# Side-chain swaps in a nanobody against a phenylalanine–tRNA ligase domain

## Sequences and site

The target is the FDX-ACB domain of the *Mycobacterium leprae* phenylalanine–tRNA ligase beta subunit: SPFPAVLQDVSLVVSTQVPAQEVQDAIRDGAGELLEDIQLFDVFTGSQIGEDCKSLTFALRFRAPDRTLTEDDASAARDAAVRHAAERVGATLR

The starting binder is a nanobody: QVQLVESGGGLVQAGGSLRLSCAASGRTDSINVMGWFRQAPGKEREFVAVVFVDDGSTDYAHSVKGRFTISRDNAKNTVYLQMNSLKPEDTAVYYCAVQVEEDEYYYTTYWGQGTQVTVSS

Predicted complex (target, then binder):
């Protein structure tokens, strides 16, 4: 596509027992067709995250094949992905 | 502070195996997470695998799950990455990373200098 991408990061907290792949799958399923690529690029834990929890940070790249996306378009897709991850794997937005 | 020494990289044919190791020294008593990231030319650094010190659980990037295994030796503060069924796409500089909780508000990630892994087809 010749149209520019919109890049957003999202950080989610889940139980350490939830595989990162399940979180990533939930994000992909919830974000829909505008999500071109997703990459987990940070994993951490500590007292601020909560016992037995981890923080996962994903880089999201959104693109449409036929137009330039607005930030609002990308944010709506990201918000849908966050809601889906919350429902599917218990993720909370950091 | 924490010093990290990686080893085990090199050149290998596709389908082959390598074992990376990373020894942590210095202030290691507050290490919460040990893991590996990698950076291929022209790409951003990406997550590969981690092990959580407190419960021993592990996590992996989708692209390596089933082929790579992370493990650690608590007595030596050393983390390993066993890499099997290597593909040319695994070619990258691999960085050891450890996360130290400095206090309840601050975390520091320490990085090794990296070890090159090159997988030829």
């Amino acid at each position: 596509s010749p149209f520019p991408a919109v890049l957003q990061d999202v950080s989610l907290v889940v139980s350490t027992q939830v595989p990162a792949q399940e979180v990533q799958d939930a994000i992909r399923d919830g974000a829909g067709e505008l999500l071109e690529d997703i990459q987990l690029f940070d994993v951490f834990t500590g007292s601020q995250i909560g016992e037995d929890c981890k923080s996962l940070t994903f880089a999201l790249r959104f693109r449409a094949p036929d137009r330039t996306l607005t930030e609002d378009d990308a944010s709506a897709a990201r918000d849908a992905a966050v809601r889906h991850a919350a429902e599917r794997v218990g993720a909370t937005l950091r | 502070q924490v010093q990290l020494v990686e080893s085990g990289g090199g050149l290998v044919q596709a389908g082959g195996s390598l074992r990376l190791s990373c020894a942590a020294s210095g202030r290691t008593d507050s290490i919460n997470v040990m893991g590996w990231f990698r950076q291929a030319p022209g790409k951003e650094r990406e997550f590969v695998a981690v092990v959580f010190v407190d419960d021993g659980s592990t996590d992996y990037a989708h692209s390596v799950k089933g082929r790579f295994t992370i493990s650690r030796d608590n007595a030596k503060n050393t983390v390993y990455l066993q890499m099997n069924s290597l593909k040319p796409e695994d070619t990258a500089v691999y960085y050891c990373a450890v996360q130290v909780e400095e206090d309840e508000y601050y975390y520091t990630t320490y990085w090794g200098q990296g070890t090159q892994v090159t997988v030829s087809s």

The site centres on the target's strand from Gln39 to Phe44 and the loop and short helix that follow, from Thr45 to Ile49. Thr16, Pro19, Ala20, Gln21, Asp52 and Lys54 border it. The binder's CDR1 meets Thr45, CDR2 reaches Val43 and much of the border, and CDR3 lies along the stretch from Phe44 to Gln48. Numbering is sequential along each chain and follows no antibody scheme.

All structures and outcomes here come from computation, and none from experiment. Each variant is made from, and compared with, the best design so far, called the template.

## Asparagine in place of Val33

The binder's Val33, in CDR1, rests against the target's Thr45. With asparagine here, the modelled interface deteriorates. No reliable pose emerges, perhaps because a polar amide suits this spot less than a compact nonpolar group.

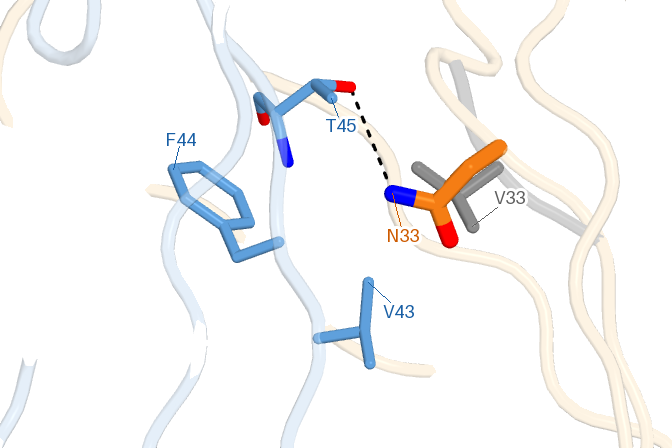
Asparagine in place of Val33 near the target's Val43, Phe44 and Thr45, with the old side chain gray, the new one orange and target residues blue. Dashes in these pictures mark polar contacts in a single prediction; the description keeps to bonds found in a majority of the models.

## Aspartate in place of Asn32

The neighbouring binder residue, Asn32, also lies against the target's Thr45. Computed binding goes down with aspartate, and the pose becomes uncertain. The swap keeps the shape but trades a hydrogen-bond donor for a negative charge, which may be costly beside an uncharged loop.

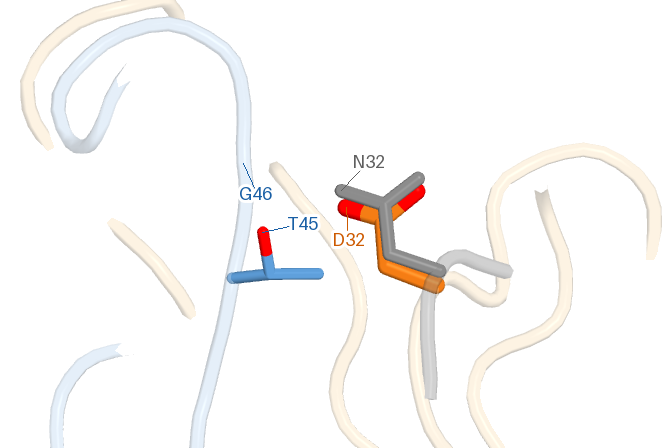
Aspartate in place of Asn32, beside the target's Thr45 and Gly46.

## Tyrosine in place of Asn32, serine in place of Glu104

This variant changes Asn32, on the target's Thr45, together with CDR3's Glu104, whose backbone hydrogen-bonds to the target's Gln48. It underperforms in silico and cannot be placed with confidence. The ring may crowd the loop, or serine may loosen CDR3, but the effects cannot be separated.

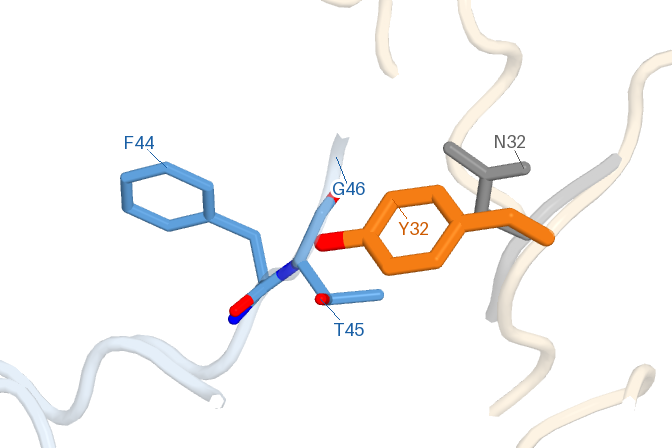
Tyrosine in place of Asn32, overlaid on the template's pose near the target's Phe44, Thr45 and Gly46.

## Leucine in place of Glu101, phenylalanine in place of Tyr105

In CDR3, Glu101 touches the target's Gly46 and Ser47 and hydrogen-bonds to the serine's side chain and backbone. The binder's Tyr105 only grazes Gln48. The variant is less likely to bind, by the model, and has no dependable pose. Leucine's side chain cannot hydrogen-bond, a plausible cause, though the other swap may contribute.

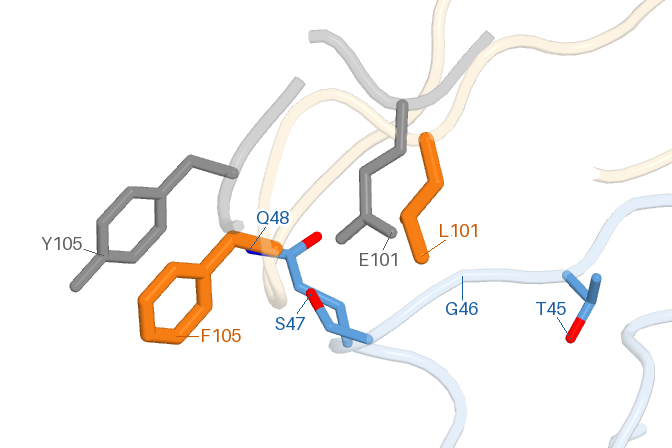
Leucine in place of Glu101 and phenylalanine in place of Tyr105, overlaid on the template's pose near the target's Gly46, Ser47 and Gln48.

## Phenylalanine in place of Asn32, asparagine in place of Glu101

These swaps alter the binder's contact with Thr45 and its hydrogen bonds to Ser47. The modelled interface deteriorates, leaving the pose unresolved. Asparagine may be too short to reach the serine, or the ring too bulky for position 32.

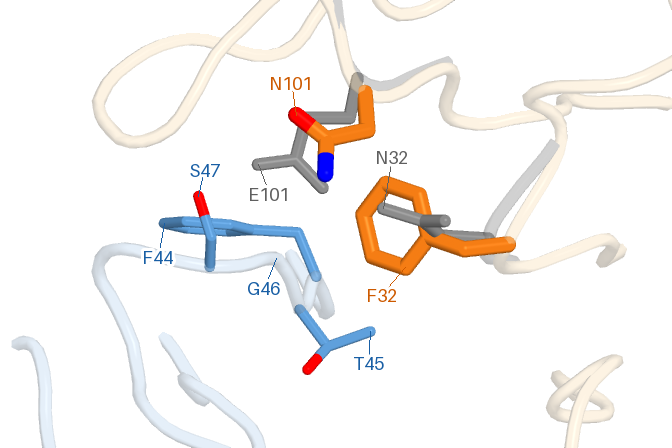
Phenylalanine in place of Asn32 and asparagine in place of Glu101, overlaid on the template's pose near the target's Thr45 and Ser47.

## Methionine in place of Gln99, phenylalanine in place of Tyr107

Both positions are in CDR3, where Gln99 leans on the target's Phe44 and Tyr107 has no consistent target contact. Computed binding goes up, and this variant becomes the template.

Met99 stays on Phe44, while Phe107 now packs against Phe44, Gly46 and Ile49. Removing polar groups probably suits this hydrophobic patch, although neither swap can be credited alone. Elsewhere, the binder's Tyr105 settles against Gln48, and its Glu44 forms a salt bridge with Arg61 while nearing the like-charged Asp37. The binder loses Asp55's hydrogen bond to Thr16, along with the packing of Phe47 on Val43 and of Glu101 on Ser47.

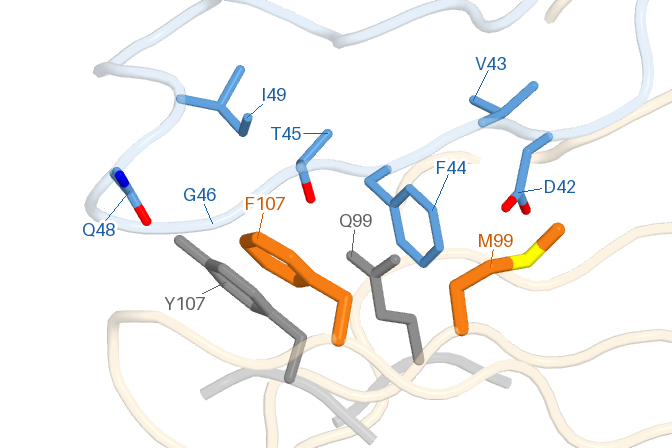
Methionine in place of Gln99 and phenylalanine in place of Tyr107, with the target's Phe44, Gly46, Gln48 and Ile49.

## Leucine in place of Asp59

Asp59, in CDR2, sits against the target's Pro19 and Ala20, hydrogen-bonds to the Ala20 backbone and forms a salt bridge with Lys54. The leucine variant underperforms badly in silico. No credible pose remains, probably because leucine is of similar size but makes neither polar interaction.

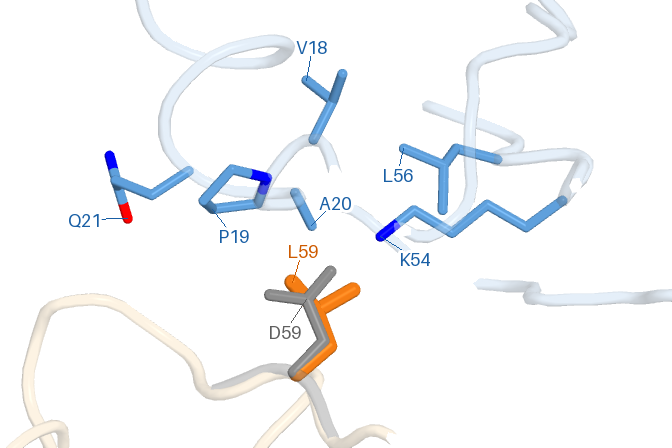
Leucine in place of Asp59, overlaid on the template's pose near the target's Pro19, Ala20 and Lys54.

## Tyrosine in place of Asp55

Asp55, also in CDR2, lies close to the like-charged Asp52 of the target. With tyrosine, the modelled interface improves, and the swap enters the template.

Tyr55 packs against the target's Thr16, Thr45 and Asp52 and hydrogen-bonds to the Asp52 backbone. It likely both relieves repulsion and fills space that aspartate leaves open. In CDR3, Phe107 takes over from Tyr105 in packing on Gln48.

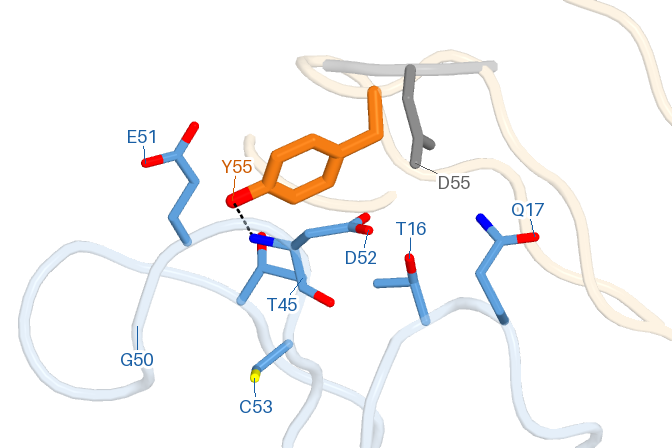
Tyrosine in place of Asp55, among the target's Thr16, Thr45 and Asp52.

## Threonine in place of Tyr55

A small hydroxyl-bearing residue replaces the ring that spans the target's Thr16, Thr45 and Asp52. Computed binding goes down sharply, and the model finds no firm placement. Threonine is neutral, so avoiding negative charge is apparently not enough.

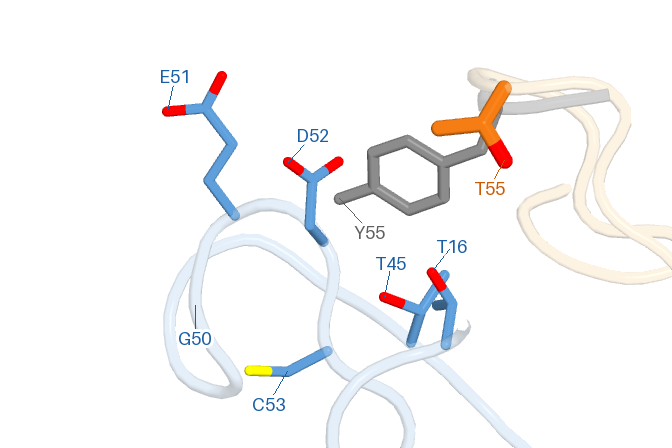
Threonine in place of Tyr55, near the target's Thr16, Thr45 and Asp52.

## Asparagine in place of Tyr55

Here a neutral amide replaces the same ring, with its packing and its hydrogen bond to the target's Asp52 backbone. By the model, this variant is far less likely to bind, and its pose is doubtful. Asparagine can donate a hydrogen bond but presumably lacks tyrosine's reach and surface.

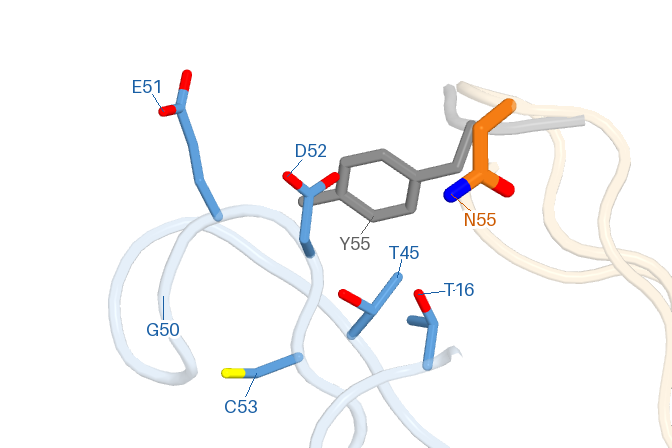
Asparagine in place of Tyr55, near the target's Thr16, Thr45 and Asp52.

## Leucine in place of Met99

The binder's Met99 packs against the target's Phe44. With leucine, the modelled interface deteriorates severely, and no trustworthy pose results. Both residues are hydrophobic, so shape is the likelier issue: an unbranched, flexible chain may fit against the ring where a branched one cannot.

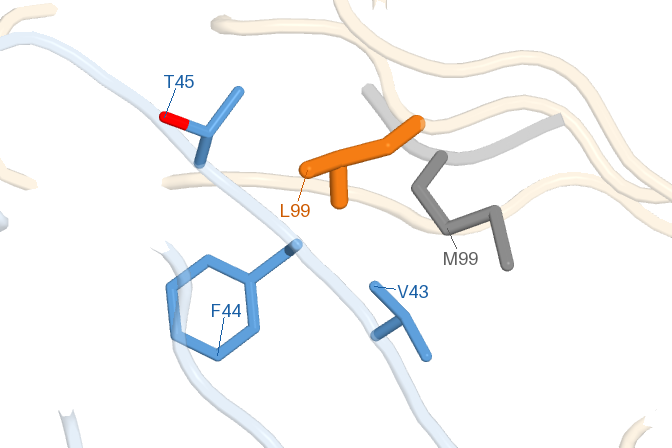
Leucine in place of Met99, beside the target's Val43, Phe44 and Thr45.

## Valine in place of Asp59

A small nonpolar residue replaces the binder's link to the Ala20 backbone and Lys54. Computed binding goes down steeply, with no settled pose. As with leucine, the missing hydrogen bond and salt bridge are the probable cause.

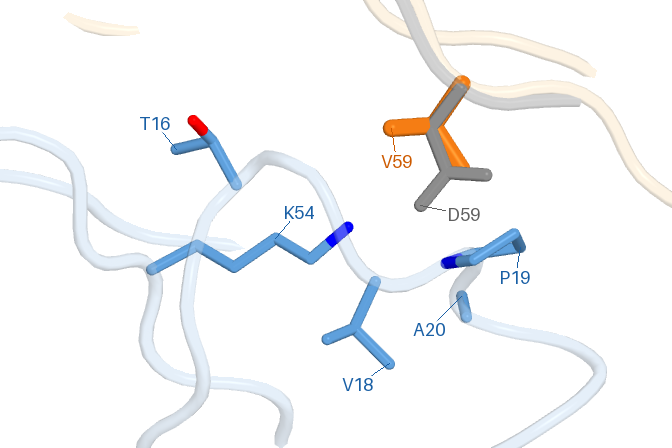
Valine in place of Asp59, overlaid on the template's pose near the target's Pro19, Ala20 and Lys54.

## Tyrosine in place of Phe52

The binder's Phe52, in CDR2, contacts the target's Thr16, Val43, Thr45 and Lys54. The tyrosine variant outperforms the template in silico and replaces it.

Tyr52 keeps the packing on Val43, Thr45 and Lys54 but leaves Thr16, and the binder's Thr109 loses a hydrogen bond to Asp42. The hydroxyl makes no new hydrogen bond to the target, so the contacts do not explain the gain.

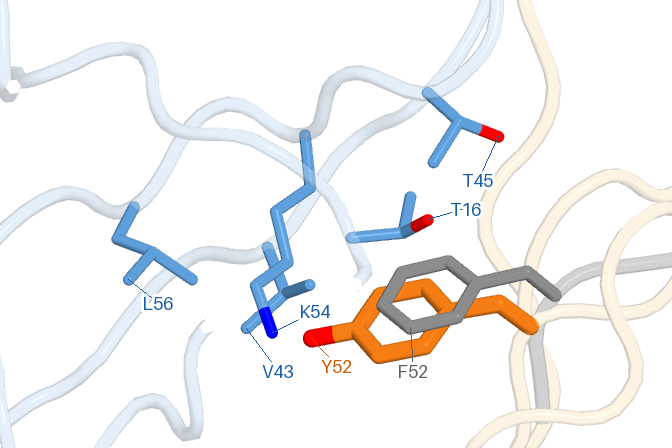
Tyrosine in place of Phe52, with the target's Thr16, Val43, Thr45 and Lys54.

## Lysine in place of Asn32, tryptophan in place of Glu101

In this template, Asn32 packs on the target's Thr45 and hydrogen-bonds to its backbone, while Glu101 touches Gly46 and bonds to Ser47. The variant is much less likely to bind, by the model.

Lys32 only brushes Thr45. Trp101 lies against Gly46 and Gln48 without bonding to Ser47, and the binder's Phe107 loses Ile49. The new packing apparently cannot repay the lost hydrogen bonds, though each swap's share is unknown.

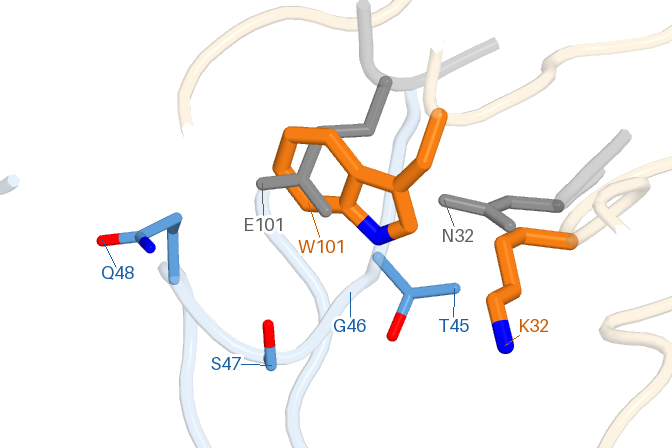
Lysine in place of Asn32 and tryptophan in place of Glu101, along the target's Thr45, Gly46, Ser47 and Gln48.

## Glutamine in place of Asn32

This swap lengthens the amide that bonds to the target's Thr45 backbone. Computed binding stays about level, and the template keeps asparagine. Gln32 still packs on Thr45 and hydrogen-bonds to that residue, suggesting that either neutral amide can serve.

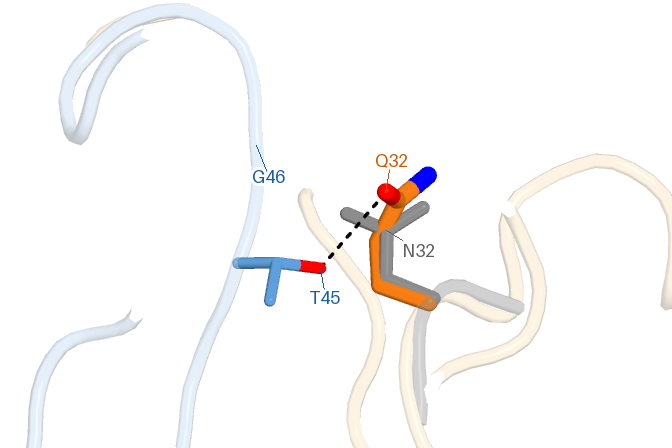
Glutamine in place of Asn32, beside the target's Thr45 and Gly46.

## Leucine in place of Val33, valine in place of Met99

Both binder residues touch the target's Phe44 in this template. The variant underperforms by a wide margin in silico and yields no convincing pose. Valine's branching may fit position 99 poorly, as leucine's seems to, but crowding at position 33 could also matter.

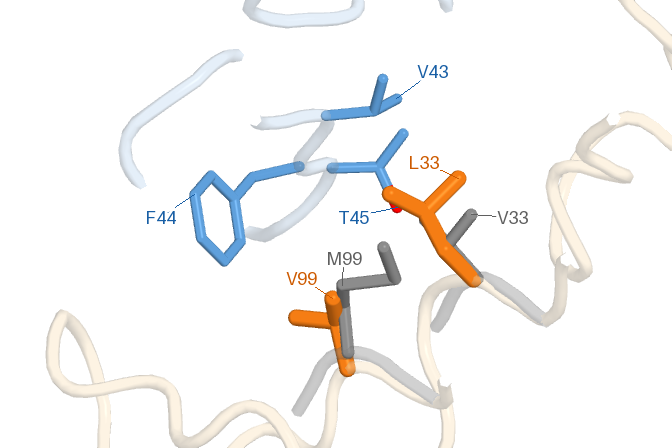
Leucine in place of Val33 and valine in place of Met99, overlaid on the template's pose near the target's Val43, Phe44 and Thr45.

## Glutamine in place of Asp59

A longer, neutral amide replaces the carboxylate that engages the target's Ala20 backbone and Lys54. The modelled interface deteriorates greatly, and the binder's placement is uncertain. Polarity alone seems insufficient: the charge, the short reach or both probably matter.

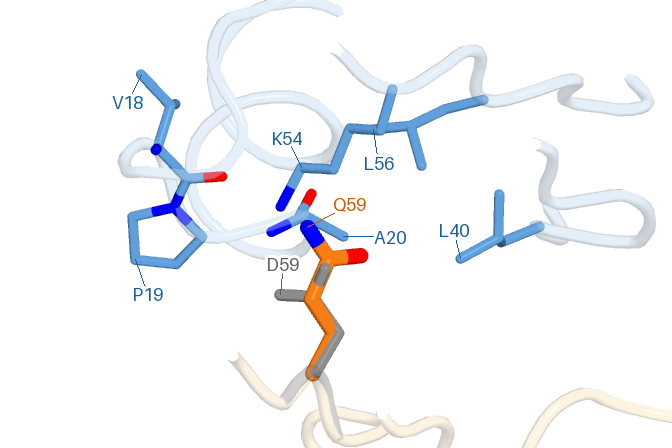
Glutamine in place of Asp59, overlaid on the template's pose near the target's Pro19, Ala20 and Lys54.

## Aspartate in place of Tyr55

The starting residue replaces the ring that lies on the target's Thr16, Thr45 and Asp52. Computed binding goes down markedly.

The pose shifts, and Asp55 hydrogen-bonds to Thr16 but makes none of tyrosine's other contacts. The binder's Glu104 also loses its backbone bond to Gln48. Together with the threonine and asparagine variants, this suggests that the ring helps hold the binder in position.

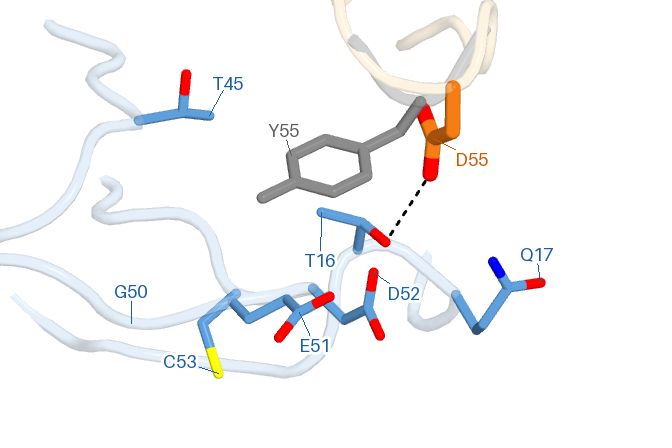
Aspartate in place of Tyr55, near the target's Thr16, Thr45 and Asp52.

## The resulting design

The best design overall carries Tyr52, Tyr55, Met99 and Phe107: QVQLVESGGGLVQAGGSLRLSCAASGRTDSINVMGWFRQAPGKEREFVAVVYVDYGSTDYAHSVKGRFTISRDNAKNTVYLQMNSLKPEDTAVYYCAVMVEEDEYYFTTYWGQGTQVTVSS

It far outperforms the starting nanobody in silico, although its predicted interface is only moderately confident.

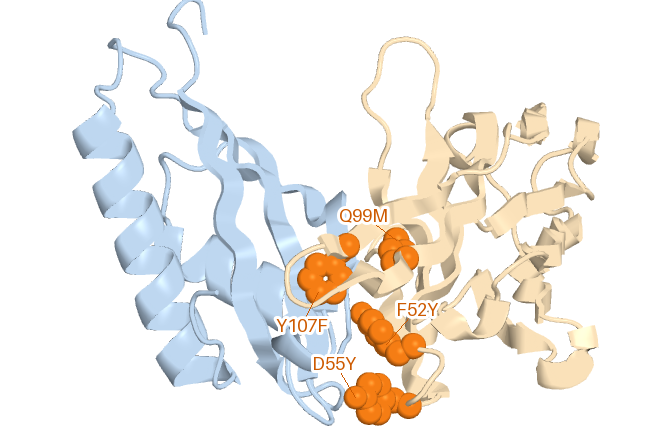
The whole final complex, with the target pale blue, the binder pale orange and side chains that differ from the start as orange spheres.

## What this target wants from a binder

The predictions favor nonpolar cover for the target's Phe44 and Ile49, supplied by the binder's Val33, unbranched Met99 and Phe107. In CDR2 they favor tyrosine at 52, over Val43, Thr45 and Lys54, and at 55, where it spans Thr16 and Thr45 and bonds to the Asp52 backbone. Framework residues Phe37, Phe47 and His62 add contacts with Phe41, Leu40 and Gln21, respectively, but their importance is untested.

Around this packing, the predictions favor specific polar partners: aspartate at 59 for Lys54 and the Ala20 backbone, and a neutral amide at 32 for Thr45. Glu101 also appears worth keeping for Ser47, although it is only ever changed alongside another residue.

The swaps to avoid, by the model, are uncharged replacements at 59, small residues at 55, branched ones at 99, asparagine at 33 and aspartate at 32.